Target, the endoribonuclease MazF from Staphylococcus aureus: MIRRGDVYLADLSPVQGSEQGGVRPVVIIQNDTGNKYSPTVIVAAITGRINKAKIPTHVEIEKKKYKLDKDSVILLEQIRTLDKKRLKEKLTYLSDDKMKEVDNALMISLGLNAVAHQKN

Starting design, a helical minibinder of 93 residues: MSEEELEELLEIIKEVWEEEEKYARKLAKKYPKKKQRKKMRKKAAKAFEKALKERLEEAGLDASGNDLVEDGYSEFFFHLYSVFYEVREEAAQ

Predicted structure:
């Protein structure tokens, strides 16, 4: 079963411009009710680590902790809805603590924090 | 680094990328089992790093700690997911 926080190889093609493309790792960010019942999933792209500037919508993943081949970055500004058929192979899964970082970066990317804080 | 050296660096990266992608496809064809893929991607990535370092040294370019070279290592590594997937799909047909 596909679960939120799973990392899959997925076919992101076709893409345009600065979008991440090809068959690449992605993290599942859709809720598990959707993961169970929807023909689609919502994912964020994963790419190689670039250490020059800290970007608040990027979440770093250490290869040693998650059995990845290389230190990587989740790009919460590169979110896509994919048909489940585009998911090719489960690679690993992220810890709950890492997914809390993902949640915060996702809210920033979608502009949700400012609205939530004002309605307190 | 001069503008001429930068252009030469980028051309060398492109050439090594093209050569090492062919090698990576050969590895993927030779070792098709799922349990071998991670090991073979690592082997192909190391081959790229070695080949690029050797070619830059031959050109007299000091690439130690160079951001473009490190970006090349990372991008080639992630490209290997596509390479190995493509070979897998070809074999399935």
């Amino acid at each position: 079963m596909i679960r939120r926080g799973d990392v899959y190889l997925a076919d992101l093609s076709p893409v345009q411009g600065s979008e991440q493309g090809g068959v690449r790792p992605v993290v599942i960010i859709q809720n598990d009710t959707g993961n169970k019942y929807s023909p689609t999933v919502i994912v964020a792209a994963i790419t190689g680590r670039i250490n020059k500037a800290k970007i608040p919508t990027h979440v770093e993943i250490e290869k040693k902790k998650y059995k990845l081949d290389k230190d990587s970055v989740i790009l919460l500004e590169q979110i896509r809805t994919l048909d489940k058929k585009r998911l090719k192979e489960k690679l690993t899964y992220l810890s709950d603590d890492k997914m809390k970082e993902v949640d915060n970066a996702l809210m920033i990317s979608l502009g949700l924090n400012a609205v939530a804080h004002q309605k307190n | 680094m001069s503008e001429e050296e930068l252009e030469e660096l980028l051309e060398i990266i492109k050439e090594v990328w093209e050569e090492e992608e062919k090698y990576a496809r050969k590895l993927a064809k030779k070792y098709p089992k799922k349990k071998q893929r991670k090991k073979m991607r690592k082997k192909a990535a190391k081959a790229f790093e070695k080949a690029l370092k050797e070619r830059l040294e031959e050109a007299g370019l000091d690439a130690s700690g160079n951001d473009l070279v490190e970006d090349g290592y990372s991008e080639f590594f992630f490209h290997l997911y596509s390479v190995f997937y493509e070979v897998r799909e070809e074999a399935a047909q």

The site on MazF combined strand residues, including L9, V23, P25, I46 and T47, with loops at G48 to K52 and K67 to K70. The binder laid helix 3 across it, presenting the aromatic rings of F77, F78, Y81 and Y85. From helix 2, binder K38 and R41 formed salt bridges with target D69.

The structures and all effects on binding came from a structure prediction model, so they were plausible guesses rather than measurements. Each mutant was made from, and compared with, the best design so far, called the template.

## Mutant 1: position 81

The first change was Y to I at position 81 in helix 3, where the tyrosine rested against target L9 and P25. The mutant was expected to be a weaker binder and was discarded. It could not be placed reliably on MazF. Isoleucine is hydrophobic, but probably lacked the reach and flat face of the ring.

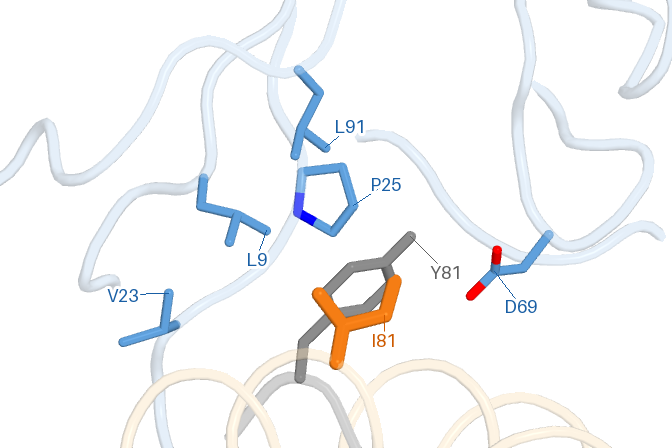
Y to I at position 81 near target L9 and P25, with the old side chain gray, the new one orange and target residues blue. In every panel, a dashed line is a polar contact in that particular model; the text follows the consensus of the predictions, so the two can differ.

## Mutant 2: positions 41 and 88

R to K at position 41 and R to N at position 88 replaced arginines paired with target D69 and E89, respectively. Predicted binding was about the same, and the template stayed. Lysine preserved the first salt bridge, while asparagine made no lasting contact. The second bridge seemed dispensable, although new contacts with target R49, I50 and K52 may have compensated.

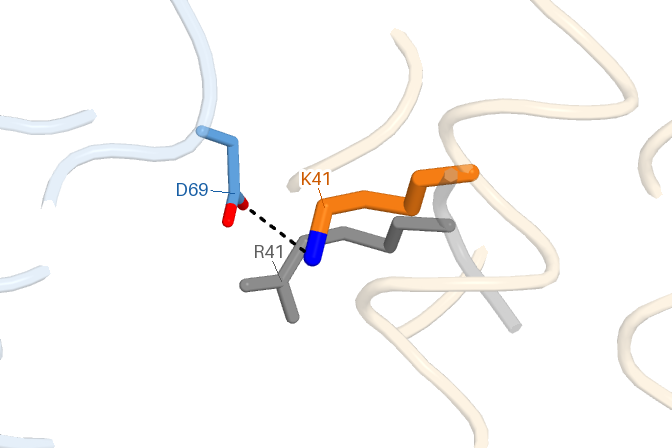
R to K at position 41, beside target D69.

## Mutant 3: positions 78 and 85

Two helix 3 rings changed, F to Y at position 78 and Y to R at position 85. The first had covered target P25, I46, T47 and G48, and the second V23 and K88. A weaker binder was expected, and no dependable binding arrangement emerged. Arginine may have been unwelcome beside target K88, but either change could have been responsible.

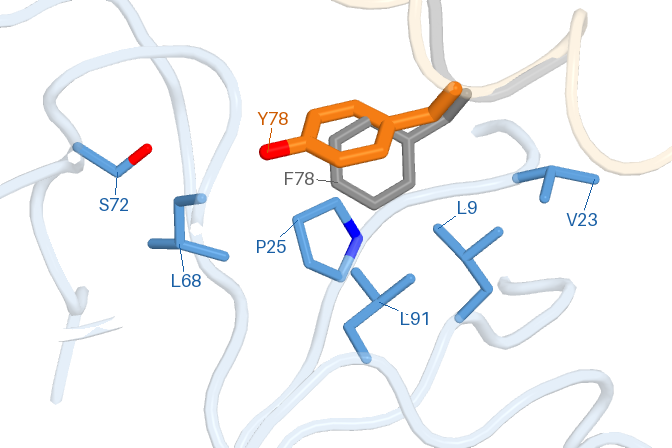
F to Y at position 78, with the old binder overlaid on the new pose and target L9, V23 and P25 drawn.

## Mutant 4: positions 74 and 78

S to L at position 74, which lay against target G48, accompanied F to Y at position 78, one helical turn away. This mutant too was expected to be a weaker binder. Its position on MazF was uncertain, perhaps because leucine needed more room than the close approach to the target's glycine allowed.

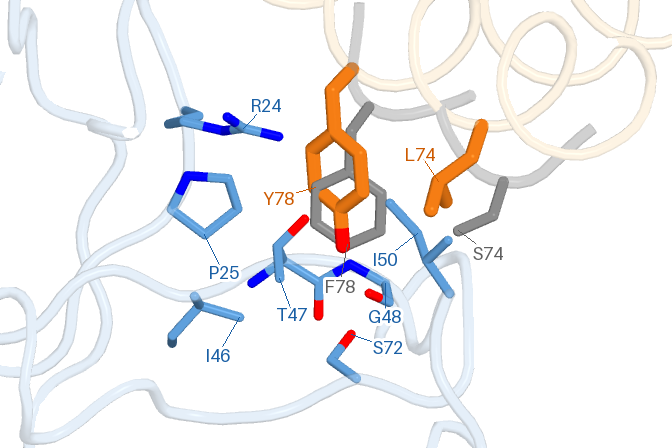
S to L at position 74 and F to Y at position 78, with target P25, T47 and G48.

## Mutant 5: position 81

Y to F at position 81 removed only the hydroxyl from the ring touching target L9 and P25. The mutant was expected to bind about equally well and was not adopted. Phenylalanine kept both contacts, while binder K42 replaced R41 as a partner of target D69. Together with mutant 1, this suggested that the ring mattered more than its hydroxyl.

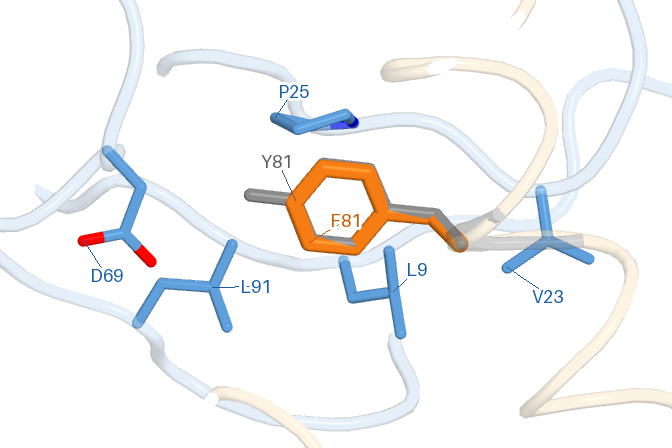
Y to F at position 81, near target L9, V23 and P25.

## Mutant 6: positions 32 and 64

P to L at position 32 and S to E at position 64 altered binder loop residues with no regular contact with MazF. The result was expected to be a stronger binder and became the template. Neither new residue engaged the target, but binder Y81 gained contact with target V23, and binder Y85 touched target L9 and hydrogen-bonded to E89. The loops may have adjusted how the helices sat.

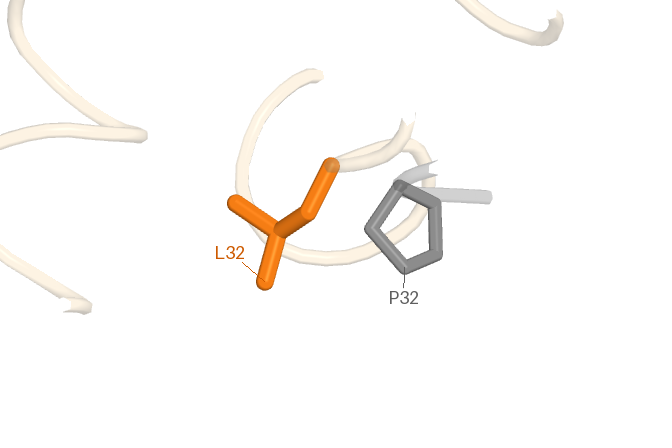
P to L at position 32, with no target residue near enough to draw.

## Mutant 7: positions 74 and 78

S to A at position 74 removed a hydroxyl bonded to the backbone of target G48, and F to Y at position 78 added one to the ring over target P25. Expected binding hardly moved, so neither was kept. Alanine fitted against target G48 and K70, and tyrosine hydrogen-bonded to target S72. The contrast with mutant 4, though on a different template, suggested that position 74 needed a small residue.

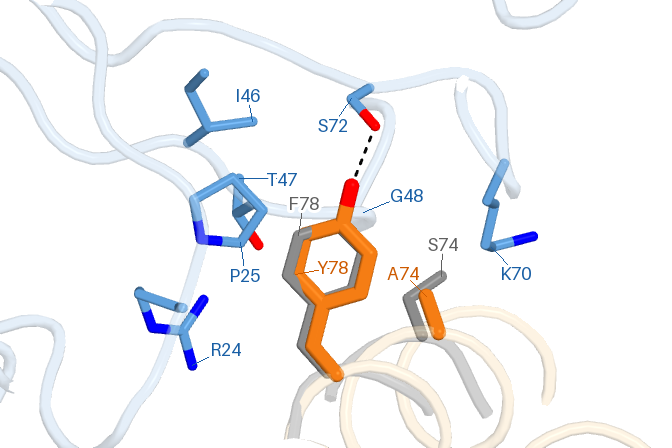
S to A at position 74 and F to Y at position 78, near target G48, K70 and S72.

## Mutant 8: positions 34 and 78

K to P at position 34, a helix 2 residue grazing target K88 and E89, was combined with F to Y at position 78. The mutant was predicted to match the template, which was retained. Proline made no lasting contact. Tyrosine again bonded to target S72 but lost contact with I46, so the added hydrogen bond brought no evident benefit.

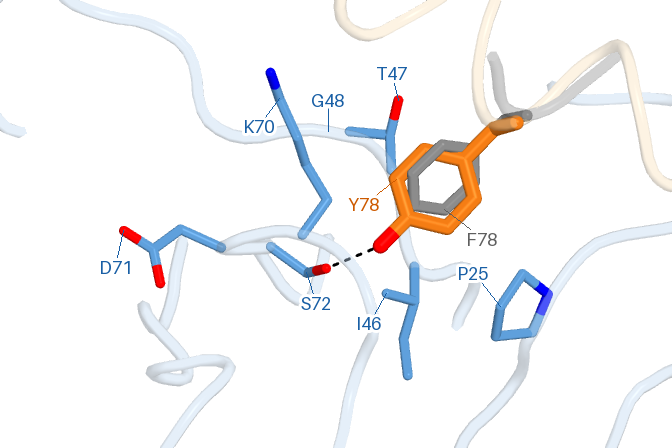
F to Y at position 78, among target P25, I46 and S72.

## Mutant 9: positions 75 and 78

E to Y at position 75 replaced a glutamate contacting target R24, T47 and R49, while F to D at position 78 removed the ring over target P25. Binding was expected to be similar, and the template stood. Aspartate took over the salt bridge to target R24 and the hydrogen bond to T47, while tyrosine lay along target R49 and bonded to it. These contacts may have offset the lost ring.

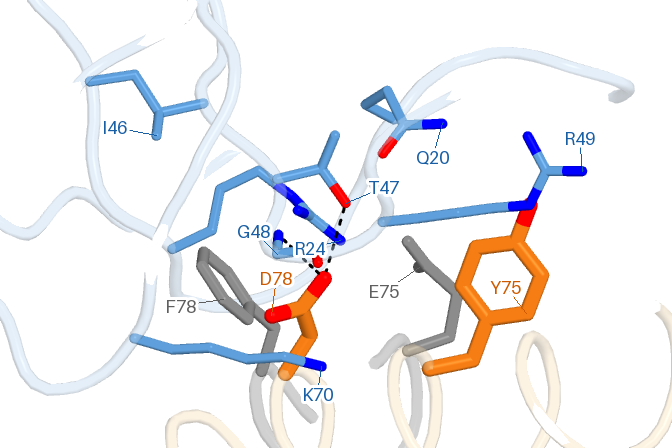
E to Y at position 75 and F to D at position 78, with target R24, T47 and R49.

## Mutant 10: positions 41 and 79

R to M at position 41 removed a salt bridge to target D69, and H to D at position 79 altered a helix 3 residue without a target partner. Expected to be a stronger binder, this mutant became the template. Neither new side chain held a contact, leaving the gain unexplained.

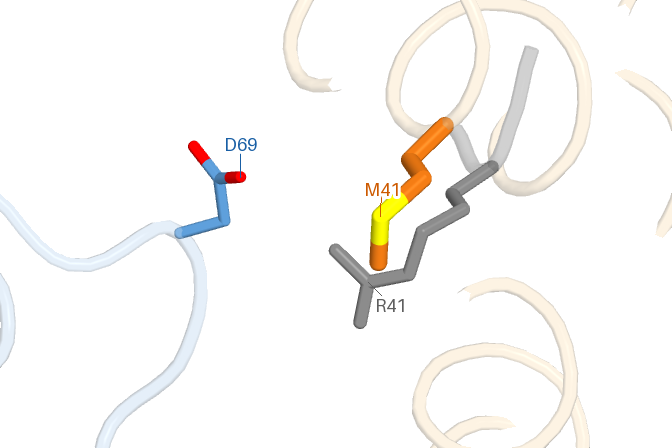
R to M at position 41, beside target D69.

## Mutant 11: positions 7 and 49

Two charges were reversed, E to K at position 7 in helix 1, off the interface, and E to K at position 49 in helix 2, which brushed target K70. A much weaker binder was expected, with no trustworthy placement. Added positive charge may have been repelled by this site's many lysines and arginines.

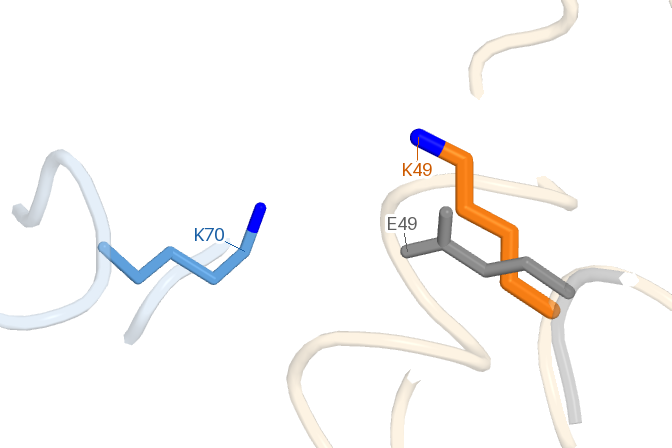
E to K at position 49, with target K70.

## Mutant 12: positions 74 and 85

S to I at position 74 enlarged the residue against target G48. Y to N at position 85 removed a ring that touched target V23 and K88 and bonded to E89. The mutant was expected to be a far weaker binder and could not be positioned with confidence. Crowding at the first position and lost packing at the second were both plausible causes.

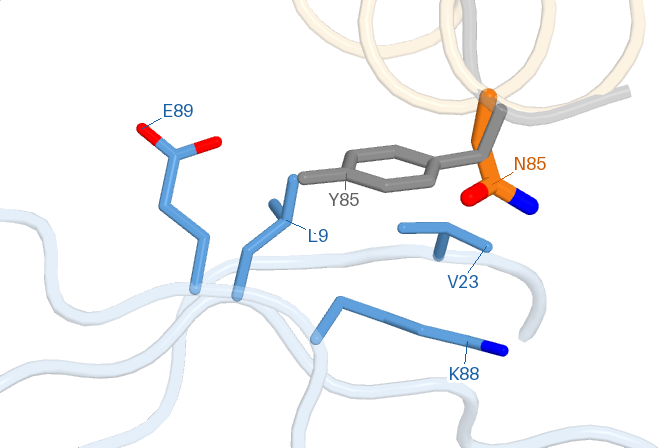
Y to N at position 85, with target V23, K88 and E89.

## Mutant 13: positions 68 and 76

L to E at position 68 and F to K at position 76 put charges in place of hydrophobic helix 3 residues that had no stable target contact. The prediction was for a stronger binder, and both were carried forward. Neither engaged MazF, but binder D67 and D71 gained contacts around target I50 and N51 as a salt bridge to K52 was lost. The benefit was probably indirect.

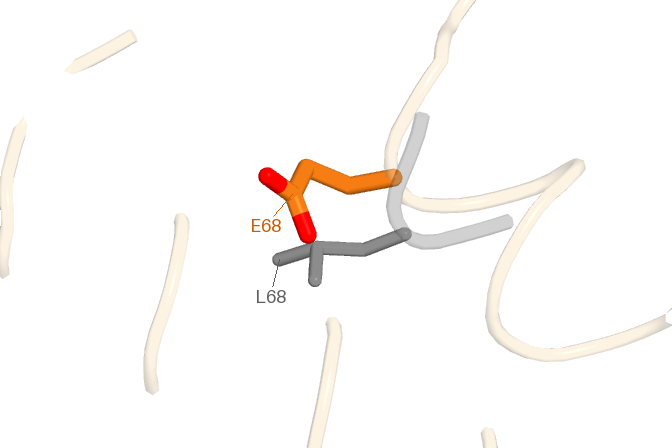
L to E at position 68, with the old binder overlaid on the new pose and no target residue nearby.

## Mutant 14: position 78

F to S at position 78 removed the ring lying on target P25, T47, G48 and K70. This single change was expected to give a weaker binder. Serine only skimmed the surface, and binder D71 lost its hold on target I50 and N51. Unlike the aspartate of mutant 9, serine apparently offered little in exchange for the missing packing.

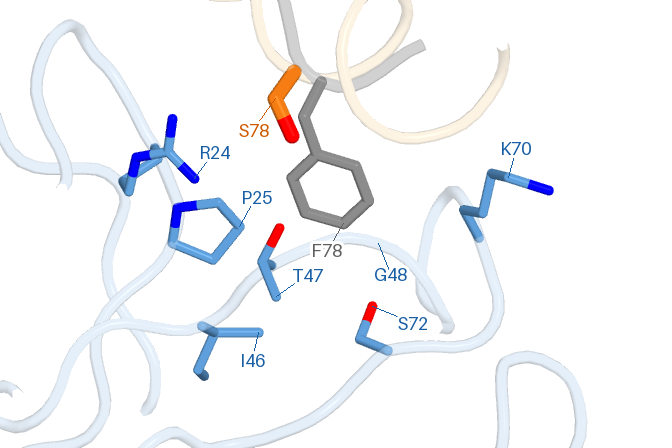
F to S at position 78, near target P25, T47 and G48.

## Mutant 15: position 45

A to G at position 45 trimmed a methyl group from helix 2, at a point with no persistent target contact. The mutant was expected to be a stronger binder and became the template. Glycine made no contact either, but binder D71 shifted its packing from target I50 to R49, and binder E75 formed a salt bridge with that arginine. How glycine, which usually destabilizes helices, brought this about was unclear.

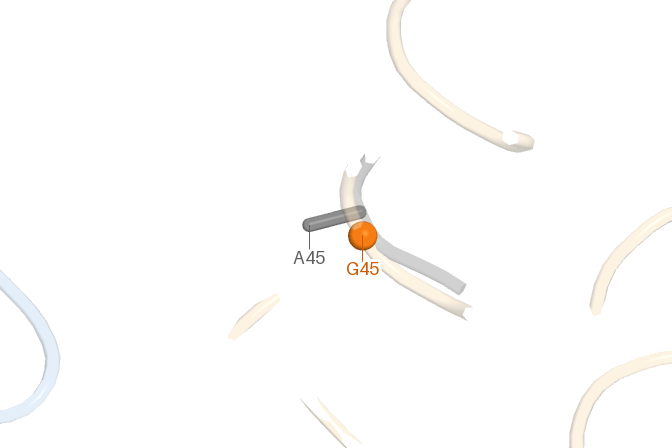
A to G at position 45, with no target residue within drawing range.

## Mutant 16: positions 81 and 85

Y to V at position 81 and Y to R at position 85 replaced rings that together covered target L9, V23, P25, D69 and K88. Predicted binding was far weaker, and the modelled arrangement was unreliable. As in earlier mutants lacking either ring, the hydrophobic patch on the target's strands had probably lost a well-fitting partner.

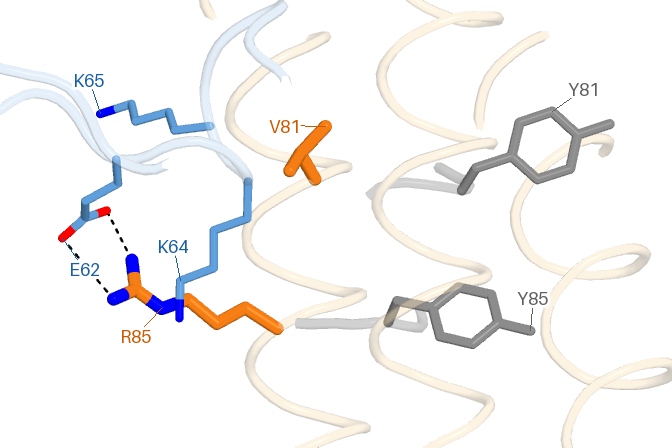
Y to V at position 81 and Y to R at position 85, with the old binder overlaid on the new pose and target E62, K64 and K65 drawn.

## Mutant 17: positions 54 and 77

E to K at position 54, a helix 2 residue without a target partner, came with F to H at position 77, whose ring leaned on target D69 and K70. The pair was expected to make a much weaker binder, and no convincing complex emerged. The more polar histidine may have packed poorly, or the charge reversal may have hurt, as suspected in mutant 11.

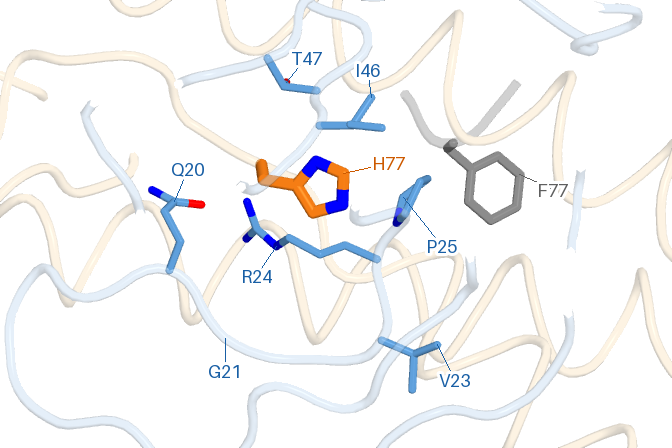
F to H at position 77, with the old binder overlaid on the new pose and target V23, R24 and P25 drawn.

## Mutant 18: positions 38 and 78

K to E at position 38 replaced a lysine that paired with target D69 and bonded to the backbone of target K67. With it came F to Y at position 78, over target P25 and I46. The mutant was expected to be a far weaker binder. Tyrosine kept much of the packing and bonded to target K70 and S72, but glutamate now sat close to target D69, making repulsion a likely cause.

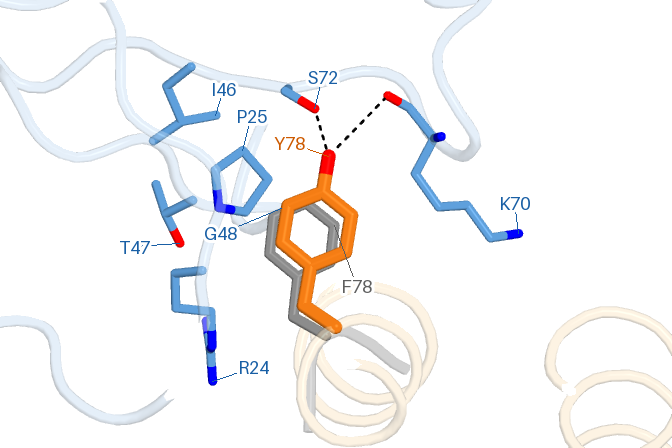
F to Y at position 78, with target P25, K70 and S72.

## Mutant 19: position 78

F to Y at position 78 was made alone, on the ring touching target R24, P25, I46, T47, G48 and K70. A weaker binder was expected, though with some doubt, and the template stayed. Tyrosine bonded to target S72 but lost contact with I46, perhaps because the hydroxyl displaced the ring. The much larger loss in mutant 18 therefore pointed to position 38.

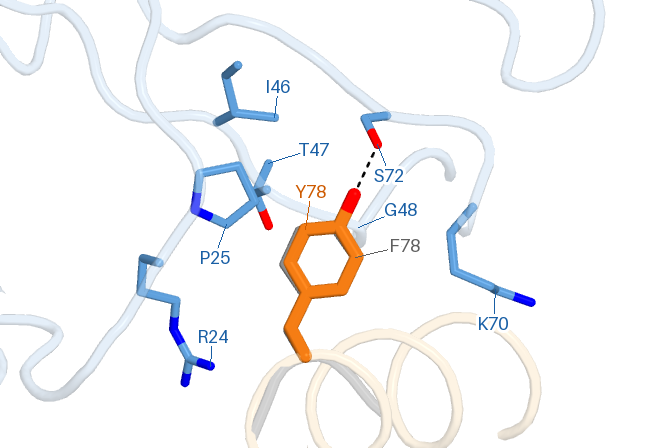
F to Y at position 78, near target R24, I46 and S72.

## The resulting design

The best design was mutant 15: MSEEELEELLEIIKEVWEEEEKYARKLAKKYLKKKQRKKMMKKAGKAFEKALKERLEEAGLDAEGNDEVEDGYSEKFFDLYSVFYEVREEAAQ

It was expected to be a far stronger binder than the starting design. It carried P to L at position 32, R to M at 41, A to G at 45, S to E at 64, L to E at 68, F to K at 76 and H to D at 79. In its interface, predicted with moderate confidence, only D79 among these made a lasting contact, a salt bridge with target R24.

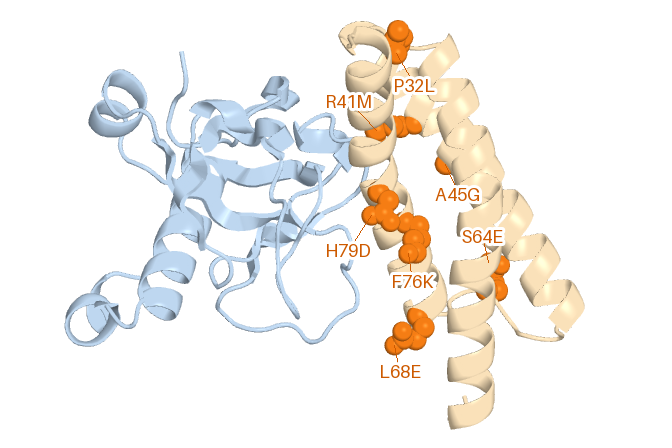
The final complex, with MazF pale blue, the binder pale orange and side chains that differ from the start as orange spheres.

## What MazF wanted from a binder

The predictions favored an aromatic face on binder helix 3, with F77 against target D69 and K70, F78 over target P25 and I46 to G48, tyrosine or phenylalanine at 81 against target L9 and P25, and Y85 beside target V23 and K88. They also favored serine or alanine at 74 opposite target G48, and lysine at 38 opposite target D69. Around this core, binder D71, E75 and D79 supplied acidic partners for target N51, R49 and R24, whereas the arginines at binder positions 41 and 88 were replaceable.

The predictions disfavored mutants with bulk at 74, rings removed at 81 or 85, serine at 78 or glutamate at 38. Tyrosine at 78 offered no advantage, and histidine at 77 and glutamate-to-lysine reversals were suspect, though tested only in combination. The predicted gains came from leaving the aromatic face intact and changing the residues around and away from it.